The target is peptide deformylase.

Target sequence: MAILNILEFPDPRLRTIAKPVEVVDDAVRQLIDDMFETMYEAPGIGLAATQVNVHKRIVVMDLSEDKSEPRVFINPEFEPLTEDMDQYQEGCLSVPGFYENVDRPQKVRIKALDRDGNPFEEVAEGLLAVCIQHECDHLNGKLFVDYLSTLKRDRIRKKLEKQHRQQA

Starting minibinder sequence: GVEELIERARSDDKFEELRRLAEIAGRYLEEGREEEFREVAEYMLERFPRLLRHYASGGGAIPGDKRFRKVIERLKEEYGI

The predicted pose of the binder on its target:
């Protein structure tokens, strides 16, 4: 298993629209394993393939404390089940050091394939609902900063660009 | 006491439990009760080391709770998470 490089805003590769996985084979499963190792090492609770410069519709997630509940979502889709919104302070491994308020539907229906390519469906609320919507946005080239005012987003962008120059 | 508050924070929903603990710890910080803060903080770190490190690294969703954010920053400074 390998640690993959996580892209950081404003890297334009984060804006790539991911393509569906047509066959869930051993190469896809190896990528999933690498994504889990990358997520756990960061550490994070969710990771989309776009964030590691892989343009496949793959999300990995583990909301447990002891790494006992790994979740795989291949070709995930979600449908809001309510007009009611929750506000969470969201952060992202691709936007390190920043948390901002984002409103998202409280409850969604998820449809996806599992690690073996089998379809499944789940109604999600709470942290799972927030996380799956956040990660699916990545697959469509969206970041949580896109929900912020232009002023806030520009401030974050400038701070990260400065940090990146200082790391060189 | 602190132990009783920690017990009342317990929940089957681990995210909700963590949020409640951060509320308690944040109140102690606001009141300048450093020893009580550390008692809750060390319990949090023992029980939720992965989720706390996740939030400290800037990833994840937090309810719009100002105390939670302050507690995370203090844990980063004092415990190096």
């Amino acid at each position: 298993m390998a640690i993959l490089n996580i892209l950081e805003f404003p890297d334009p590769r984060l804006r790539t629209i991911a393509k569906p996985v047509e066959v869930v084979d051993d190469a896809v499963r190896q990528l999933i394993d690498d994504m889990f190792e990358t997520m756990y090492e960061a550490p994070g609770i969710g990771l989309a393939a776009t964030q590691v410069n892989v343009h496949k519709r793959i999300v990995v997630m583990d909301l447990s404390e002891d790494k006992s509940e790994p979740r795989v979502f291949i070709n995930p889709e979600f449908e809001p089940l309510t007009e009611d919104m929750d506000q969470y302070q969201e952060g992202c491994l691709s936007v390190p050091g920043f948390y901002e308020n984002v409103d998202r539907p409280q409850k969604v229906r998820i449809k996806a394939l599992d690690r073996d390519g089998n379809p499944f469906e789940e109604v999600a609320e709470g942290l799972l609902a927030v996380c799956i919507q956040h990660e699916c946005d990545h697959l469509n080239g969206k970041l949580f900063v896109d929900y912020l005012s232009t002023l806030k987003r520009d401030r974050i962008r400038k701070k990260l660009e400065k940090q990146h120059r200082q790391q060189a | 006491g602190v132990e009783e508050l920690i017990e009342r924070a317990r929940s089957d929903d681990k995210f909700e439990e963590l949020r409640r603990l951060a509320e308690i710890a944040g109140r102690y910080l606001e009141e300048g009760r450093e020893e009580e803060f550390r008692e809750v903080a060390e319990y949090m770190l023992e029980r939720f080391p992965r989720l706390l490190r996740h939030y400290a690294s800037g990833g994840g969703a937090i309810p719009g709770d100002k105390r939670f954010r302050k507690v995370i920053e203090r844990l980063k400074e004092e415990y190096g998470i």

All structures and binding outcomes described here are computed predictions, not measurements.

## Step 1: Arg50Pro

Q: What is the binding consequence of Arg50Pro, in the binder's helix 4?

A: Reduced binding is predicted. Neither the start nor the variant can be placed reliably on the target, so contacts cannot explain the difference. The starting sequence remains the working design.

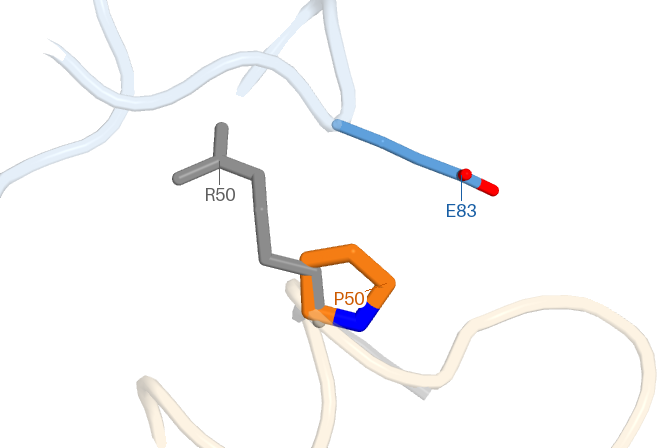
Arg50Pro near target Glu83, with the old binder laid onto the new pose, the old side chain in gray, the new in orange and the target residue in blue. Throughout, dashed lines are the polar contacts of just the one model drawn; the text follows the consensus of the predictions, so the two can differ.

## Step 2: Leu51Phe

Q: Is Leu51Phe, also in helix 4, a gain or a loss for binding?

A: A predicted gain. The binder now has a credible pose, with its Phe51 resting against target Ile45, Leu63, Ser64 and Glu65 and making a backbone hydrogen bond to Glu65. The broad ring may cover this partly hydrophobic patch better than leucine. Leu51Phe enters the working design.

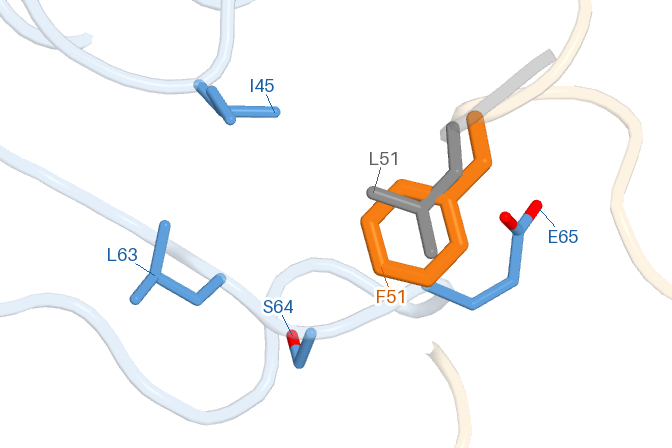
Leu51Phe with target Ile45, Leu63, Ser64 and Glu65.

## Step 3: Arg50Glu

Q: How does Arg50Glu affect complex formation?

A: Complex formation is predicted to be strongly disfavoured. In the working design, Arg50 lies against target Tyr40, Glu65 and Lys67 and hydrogen-bonds to the backbone of Gly44, Asp62 and Ser64. With glutamate, no reliable pose emerges. A carboxylate cannot donate those bonds and is probably repelled by this acidic loop. Arg50 stays.

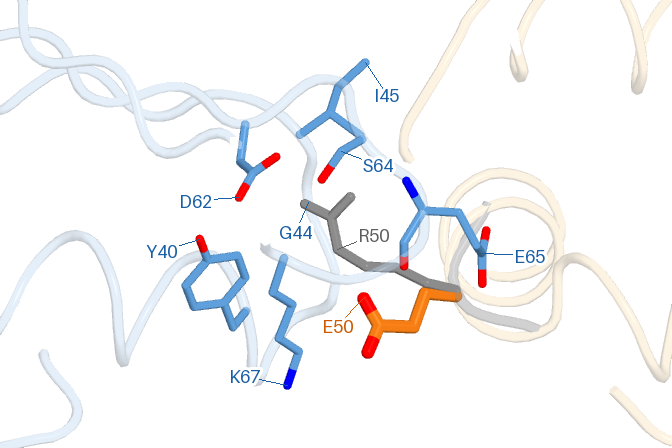
Arg50Glu, with the variant laid onto the earlier design's pose, among target Tyr40, Gly44, Asp62, Ser64, Glu65 and Lys67.

## Step 4: Phe48Ile

Q: Is Phe48Ile, in the loop before helix 4, an upgrade?

A: No, a predicted downgrade. Binder Phe48 leans on target Glu65, which isoleucine only grazes. Further along, binder Ile62 gains contact with target Gln89, but binder Pro63 leaves target Tyr88 and binder Gly64 loses its backbone bond to target Gln87. A flat ring may support the pose better than a branched side chain. Phe48 is retained.

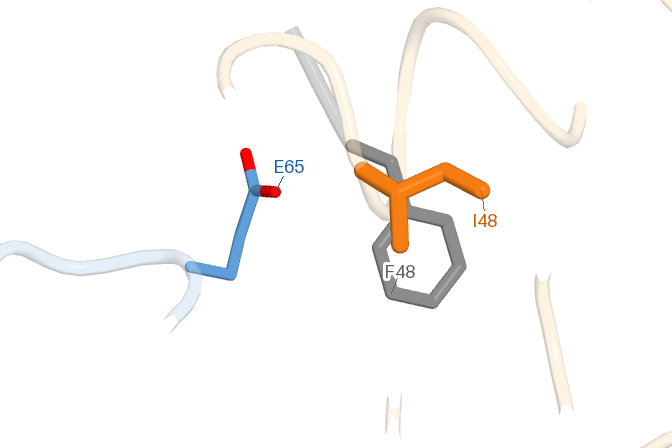
Phe48Ile beside target Glu65.

## Step 5: Pro49Tyr

Q: What does Pro49Tyr, at the start of helix 4, mean for binding?

A: Binding is expected to weaken. Proline scarcely reaches target Glu65, whereas tyrosine hydrogen-bonds to it through the backbone. However, binder Arg50 loses its packing with target Tyr40, and binder Gly64 its bond to target Gln87. Proline's rigidity may help position the helix, and the working design keeps it.

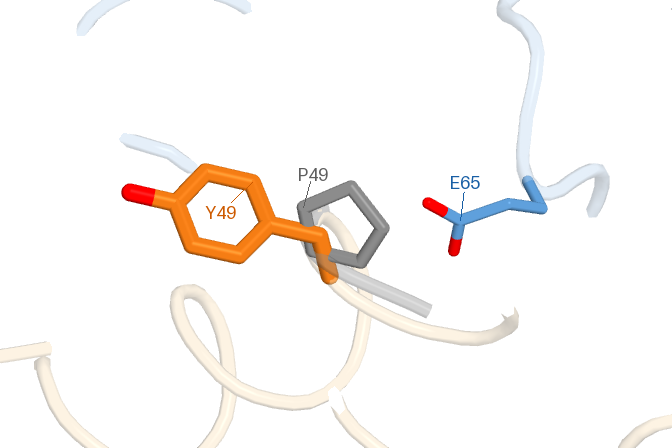
Pro49Tyr beside target Glu65.

## Step 6: Phe48Asn

Q: Would you call the loop substitution Phe48Asn a gain or a loss?

A: A loss, according to the prediction. The ring that meets target Glu65 is gone, and the binder's placement becomes uncertain. Small, polar asparagine plausibly offers too little packing surface, though there are no dependable new contacts to confirm this. Phe48 stays.

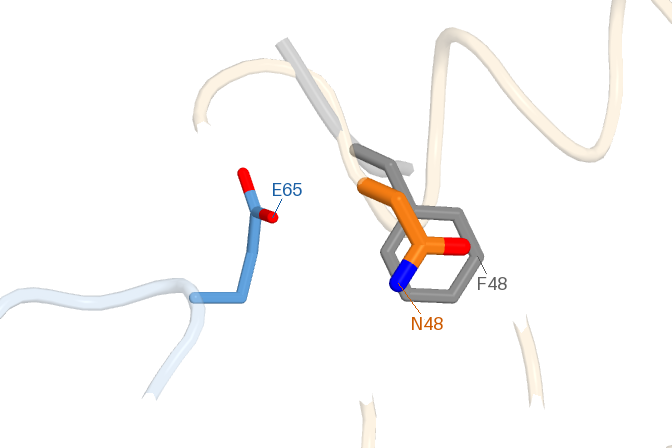
Phe48Asn with target Glu65.

## Step 7: Gly64Phe

Q: Predict the effect on complex formation of Gly64Phe, in the loop after the binder's strand.

A: Complex formation is predicted to be disfavoured. Binder Gly64 pairs backbone to backbone with target Gln87, while the variant has no trustworthy pose. The loop may need glycine's flexibility, or may lack room for a ring. The substitution is dropped.

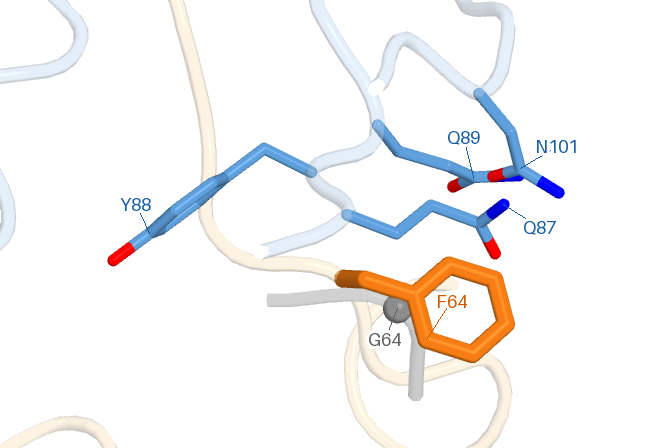
Gly64Phe with target Gln87, Tyr88, Gln89 and Asn101.

## Step 8: Arg50Asn

Q: Is Arg50Asn, in helix 4, an upgrade?

A: No, a large predicted downgrade. The variant cannot be positioned with confidence. Asparagine can donate hydrogen bonds, but it is uncharged and probably too short to reach the backbone of target Gly44, Asp62 and Ser64 as arginine does. The working design keeps Arg50.

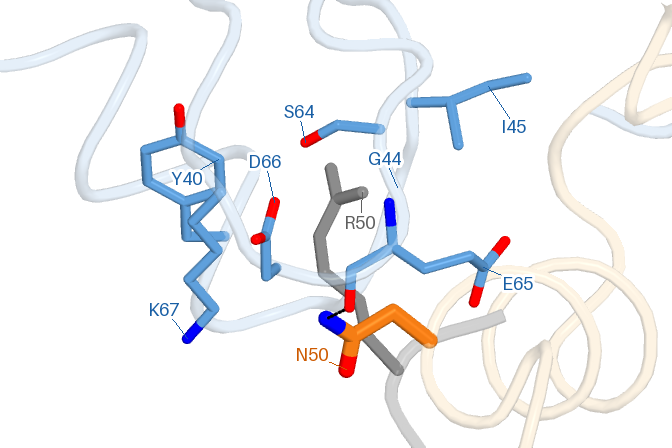
Arg50Asn with target Tyr40, Gly44, Ser64, Glu65 and Lys67.

## Step 9: Ala61Tyr

Q: Summarise the binding consequence of Ala61Tyr, in the binder's strand.

A: Predicted binding is essentially unaltered. Alanine sits against target Tyr88 and Val130. Tyrosine reaches target Ile45, Glu90, Leu127, Val130, Cys131 and His134 and hydrogen-bonds to Glu135, but binder Gly58 loses its backbone bond to target Cys92. The extra packing may be offset by poorer seating of the neighbouring loop. Ala61 remains.

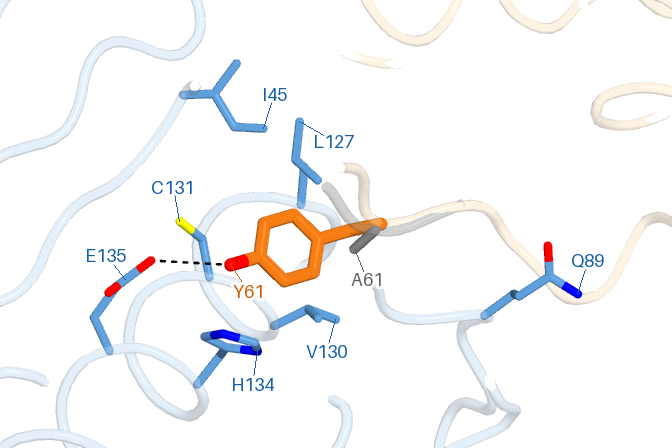
Ala61Tyr among target Ile45, Leu127, Val130, Cys131, His134 and Glu135.

## Step 10: His54Ile

Q: In your view, is His54Ile, in helix 4, a gain or a loss?

A: A gain, as modelled. Histidine hydrogen-bonds to the backbone of target Pro43 and touches Gly44 and Ile45. Isoleucine gives up that bond, nestles against the same residues and makes a backbone hydrogen bond to target Tyr99. The backbones of binder Gly59 and Gly60 gain bonds to target Ile45 and Tyr99 respectively, although binder Phe51 leaves target Ile45. A nonpolar side chain seems to suit this patch and may let the glycine loop settle. His54Ile joins Leu51Phe in the working design.

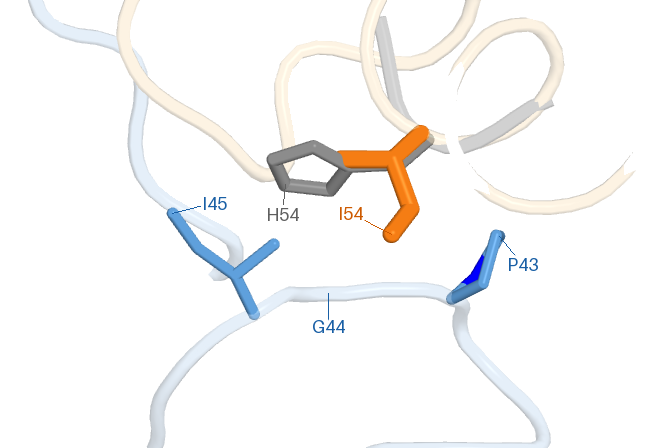
His54Ile with target Pro43, Gly44 and Ile45.

## Step 11: Phe48His

Q: What outcome do you expect for complex formation with the loop substitution Phe48His?

A: It is predicted to be about unaffected. Histidine only brushes target Glu65, while binder Lys14 gains contact with that residue. Isoleucine also makes little contact here yet fares worse in step 4, so a flat aromatic ring may matter more than the contact itself. The working design keeps Phe48.

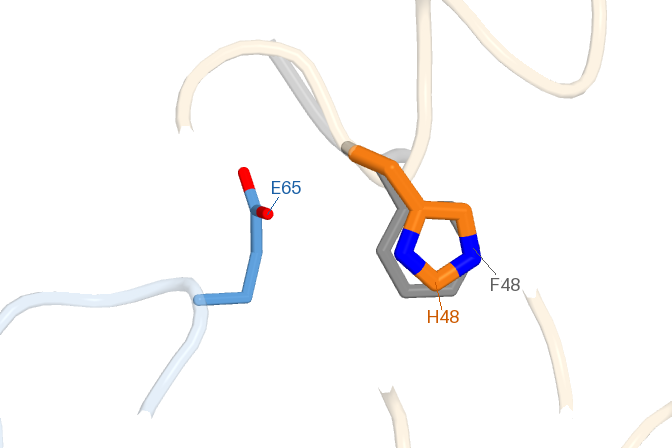
Phe48His beside target Glu65.

## Step 12: Phe51Lys

Q: Does Phe51Lys, in helix 4, count as an upgrade?

A: No, it is computed to be a downgrade. Lysine keeps the backbone bond to target Glu65, adds a salt bridge with it and hydrogen-bonds to the backbone of target Leu63. Yet the ring's packing against target Leu63, Ser64 and Glu65 disappears. Binder Ile54 also loses its bond to target Tyr99, and binder Pro63 its contact with target Tyr88. The polar gains apparently fail to repay these losses. Phe51 stays.

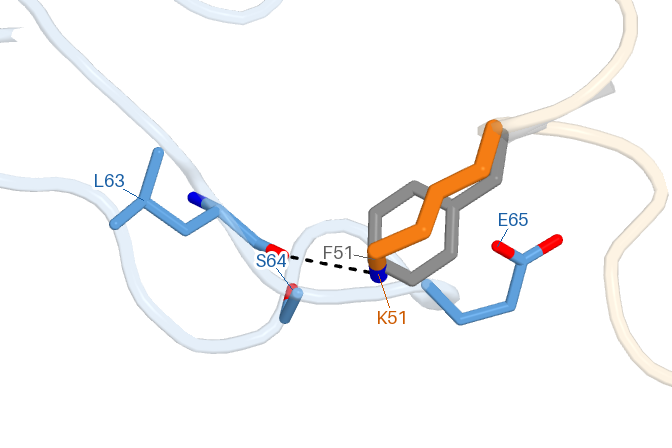
Phe51Lys with target Leu63, Ser64 and Glu65.

## Step 13: Arg50Lys

Q: What is the consequence for binding of Arg50Lys?

A: Sharply reduced binding is predicted. Lysine retains the packing and backbone bond with target Glu65, but loses contact with Tyr40 and Lys67 and the bonds to the backbone of Gly44, Asp62 and Ser64. Positive charge alone appears insufficient. Arginine's flat guanidinium group can donate hydrogen bonds to widely spaced carbonyls at once, which would explain why no replacement tried matches it. Arg50 is retained.

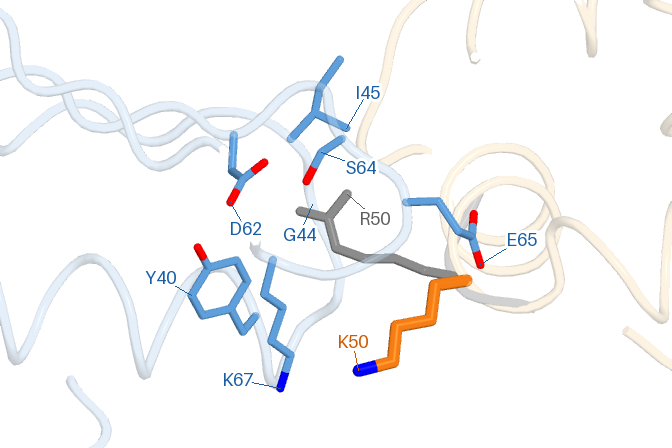
Arg50Lys among target Tyr40, Gly44, Asp62, Ser64, Glu65 and Lys67.

## Step 14: Phe15Arg

Q: Would you judge Phe15Arg, in helix 2, a gain or a loss?

A: The prediction is a gain. Both side chains lie against target Leu127, but arginine also hydrogen-bonds to the backbone of target Leu63. Its long stem probably stands in for the ring while its tip finds a polar partner. The gain comes despite binder Arg50 losing contact with target Lys67, and binder Phe51 with target Leu63. Phe15Arg is carried forward.

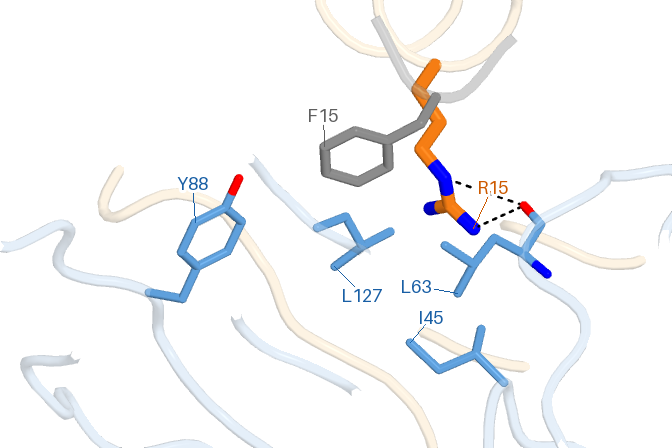
Phe15Arg with target Ile45, Leu63, Tyr88 and Leu127.

## Step 15: Gly60Asn

Q: Predict how Gly60Asn, in the loop before the strand, affects complex formation.

A: The complex is predicted to be less favoured. The backbone of binder Gly60 hydrogen-bonds to target Gly91 and Tyr99, and asparagine trades these bonds for contact with target Ile45. Binder Ile54 parts from that residue, while binder Ser57 and Gly58 lose their bonds to target Pro43 and Cys92 respectively. Adding a side chain seems to unseat a closely fitted loop. Gly60 stays.

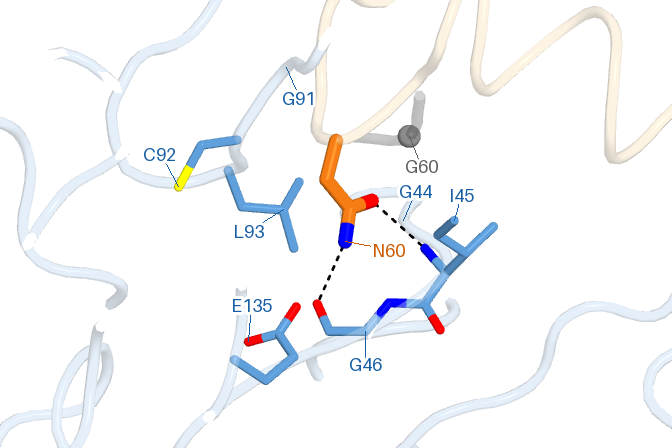
Gly60Asn with target Gly44, Ile45, Gly46, Gly91, Cys92, Leu93 and Glu135.

## Step 16: Pro63Met

Q: Is Pro63Met, in the binder's strand, an upgrade?

A: No, more of a sidegrade in the prediction. Methionine rests on target Tyr88 just as proline does, suggesting that either nonpolar side chain offers the aromatic ring an adequate surface. The working design keeps Pro63.

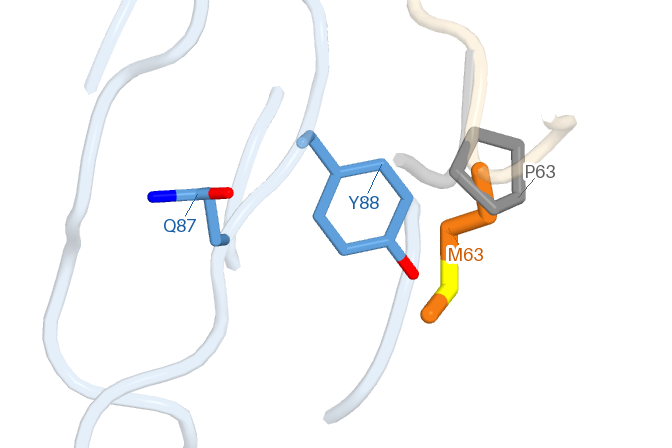
Pro63Met beside target Gln87 and Tyr88.

## Step 17: Phe51Asp

Q: Summarise what Phe51Asp, in helix 4, does to binding.

A: Predicted binding is greatly reduced. Aspartate keeps the backbone bond and contact with target Glu65, but brings a negative charge close to it and no longer packs against target Ser64. Binder Arg50 also loses its bond to the Ser64 backbone. Repulsion on top of the missing ring may explain why the penalty is large here and more moderate with lysine. Phe51 remains.

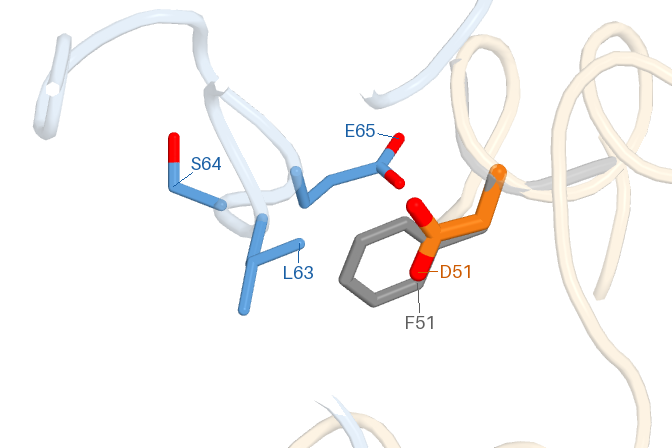
Phe51Asp with target Leu63, Ser64 and Glu65.

## What the predictions favour

The best design of the series is Phe15Arg/Leu51Phe/His54Ile. It is predicted to bind far better than the start, with a confidently modelled interface.

Final sequence: GVEELIERARSDDKREELRRLAEIAGRYLEEGREEEFREVAEYMLERFPRFLRIYASGGGAIPGDKRFRKVIERLKEEYGI

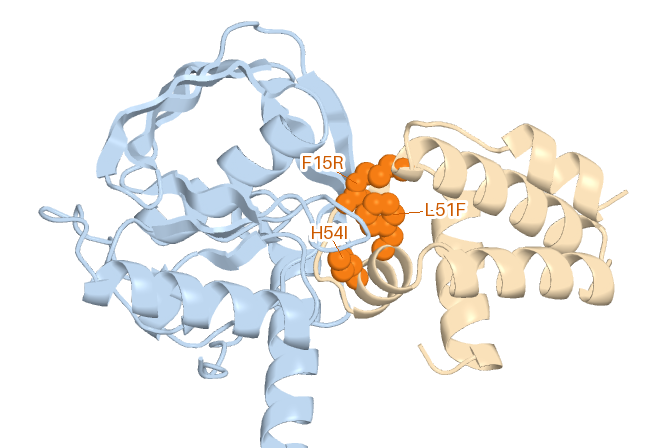
The final complex, with the target in pale blue, the binder in pale orange and the side chains of Phe15Arg/Leu51Phe/His54Ile as orange spheres.

Above all, the predictions favour arginine at binder position 50, bonding to the backbone of target Gly44, Asp62 and Ser64. They also favour phenylalanine at 51 against target Ser64 and Glu65, nonpolar isoleucine at 54 against target Pro43 to Ile45, and arginine at 15 spanning target Leu127 and Leu63.

The binder's glycines at 58 to 60 supply backbone bonds to target Cys92, Ile45 and Gly91, and its Ile62 continues the pairing with target Gln89. Glycine is preferred to the alternatives tried at binder positions 60 and 64, as are proline at 49 and an aromatic ring at 48. Tyrosine at 61 and methionine at 63 are tolerated without clear benefit.

The predictions argue against replacing binder Arg50, even with lysine, against crowding the glycine loop, and against a charged side chain at 51, especially a negative one beside target Glu65.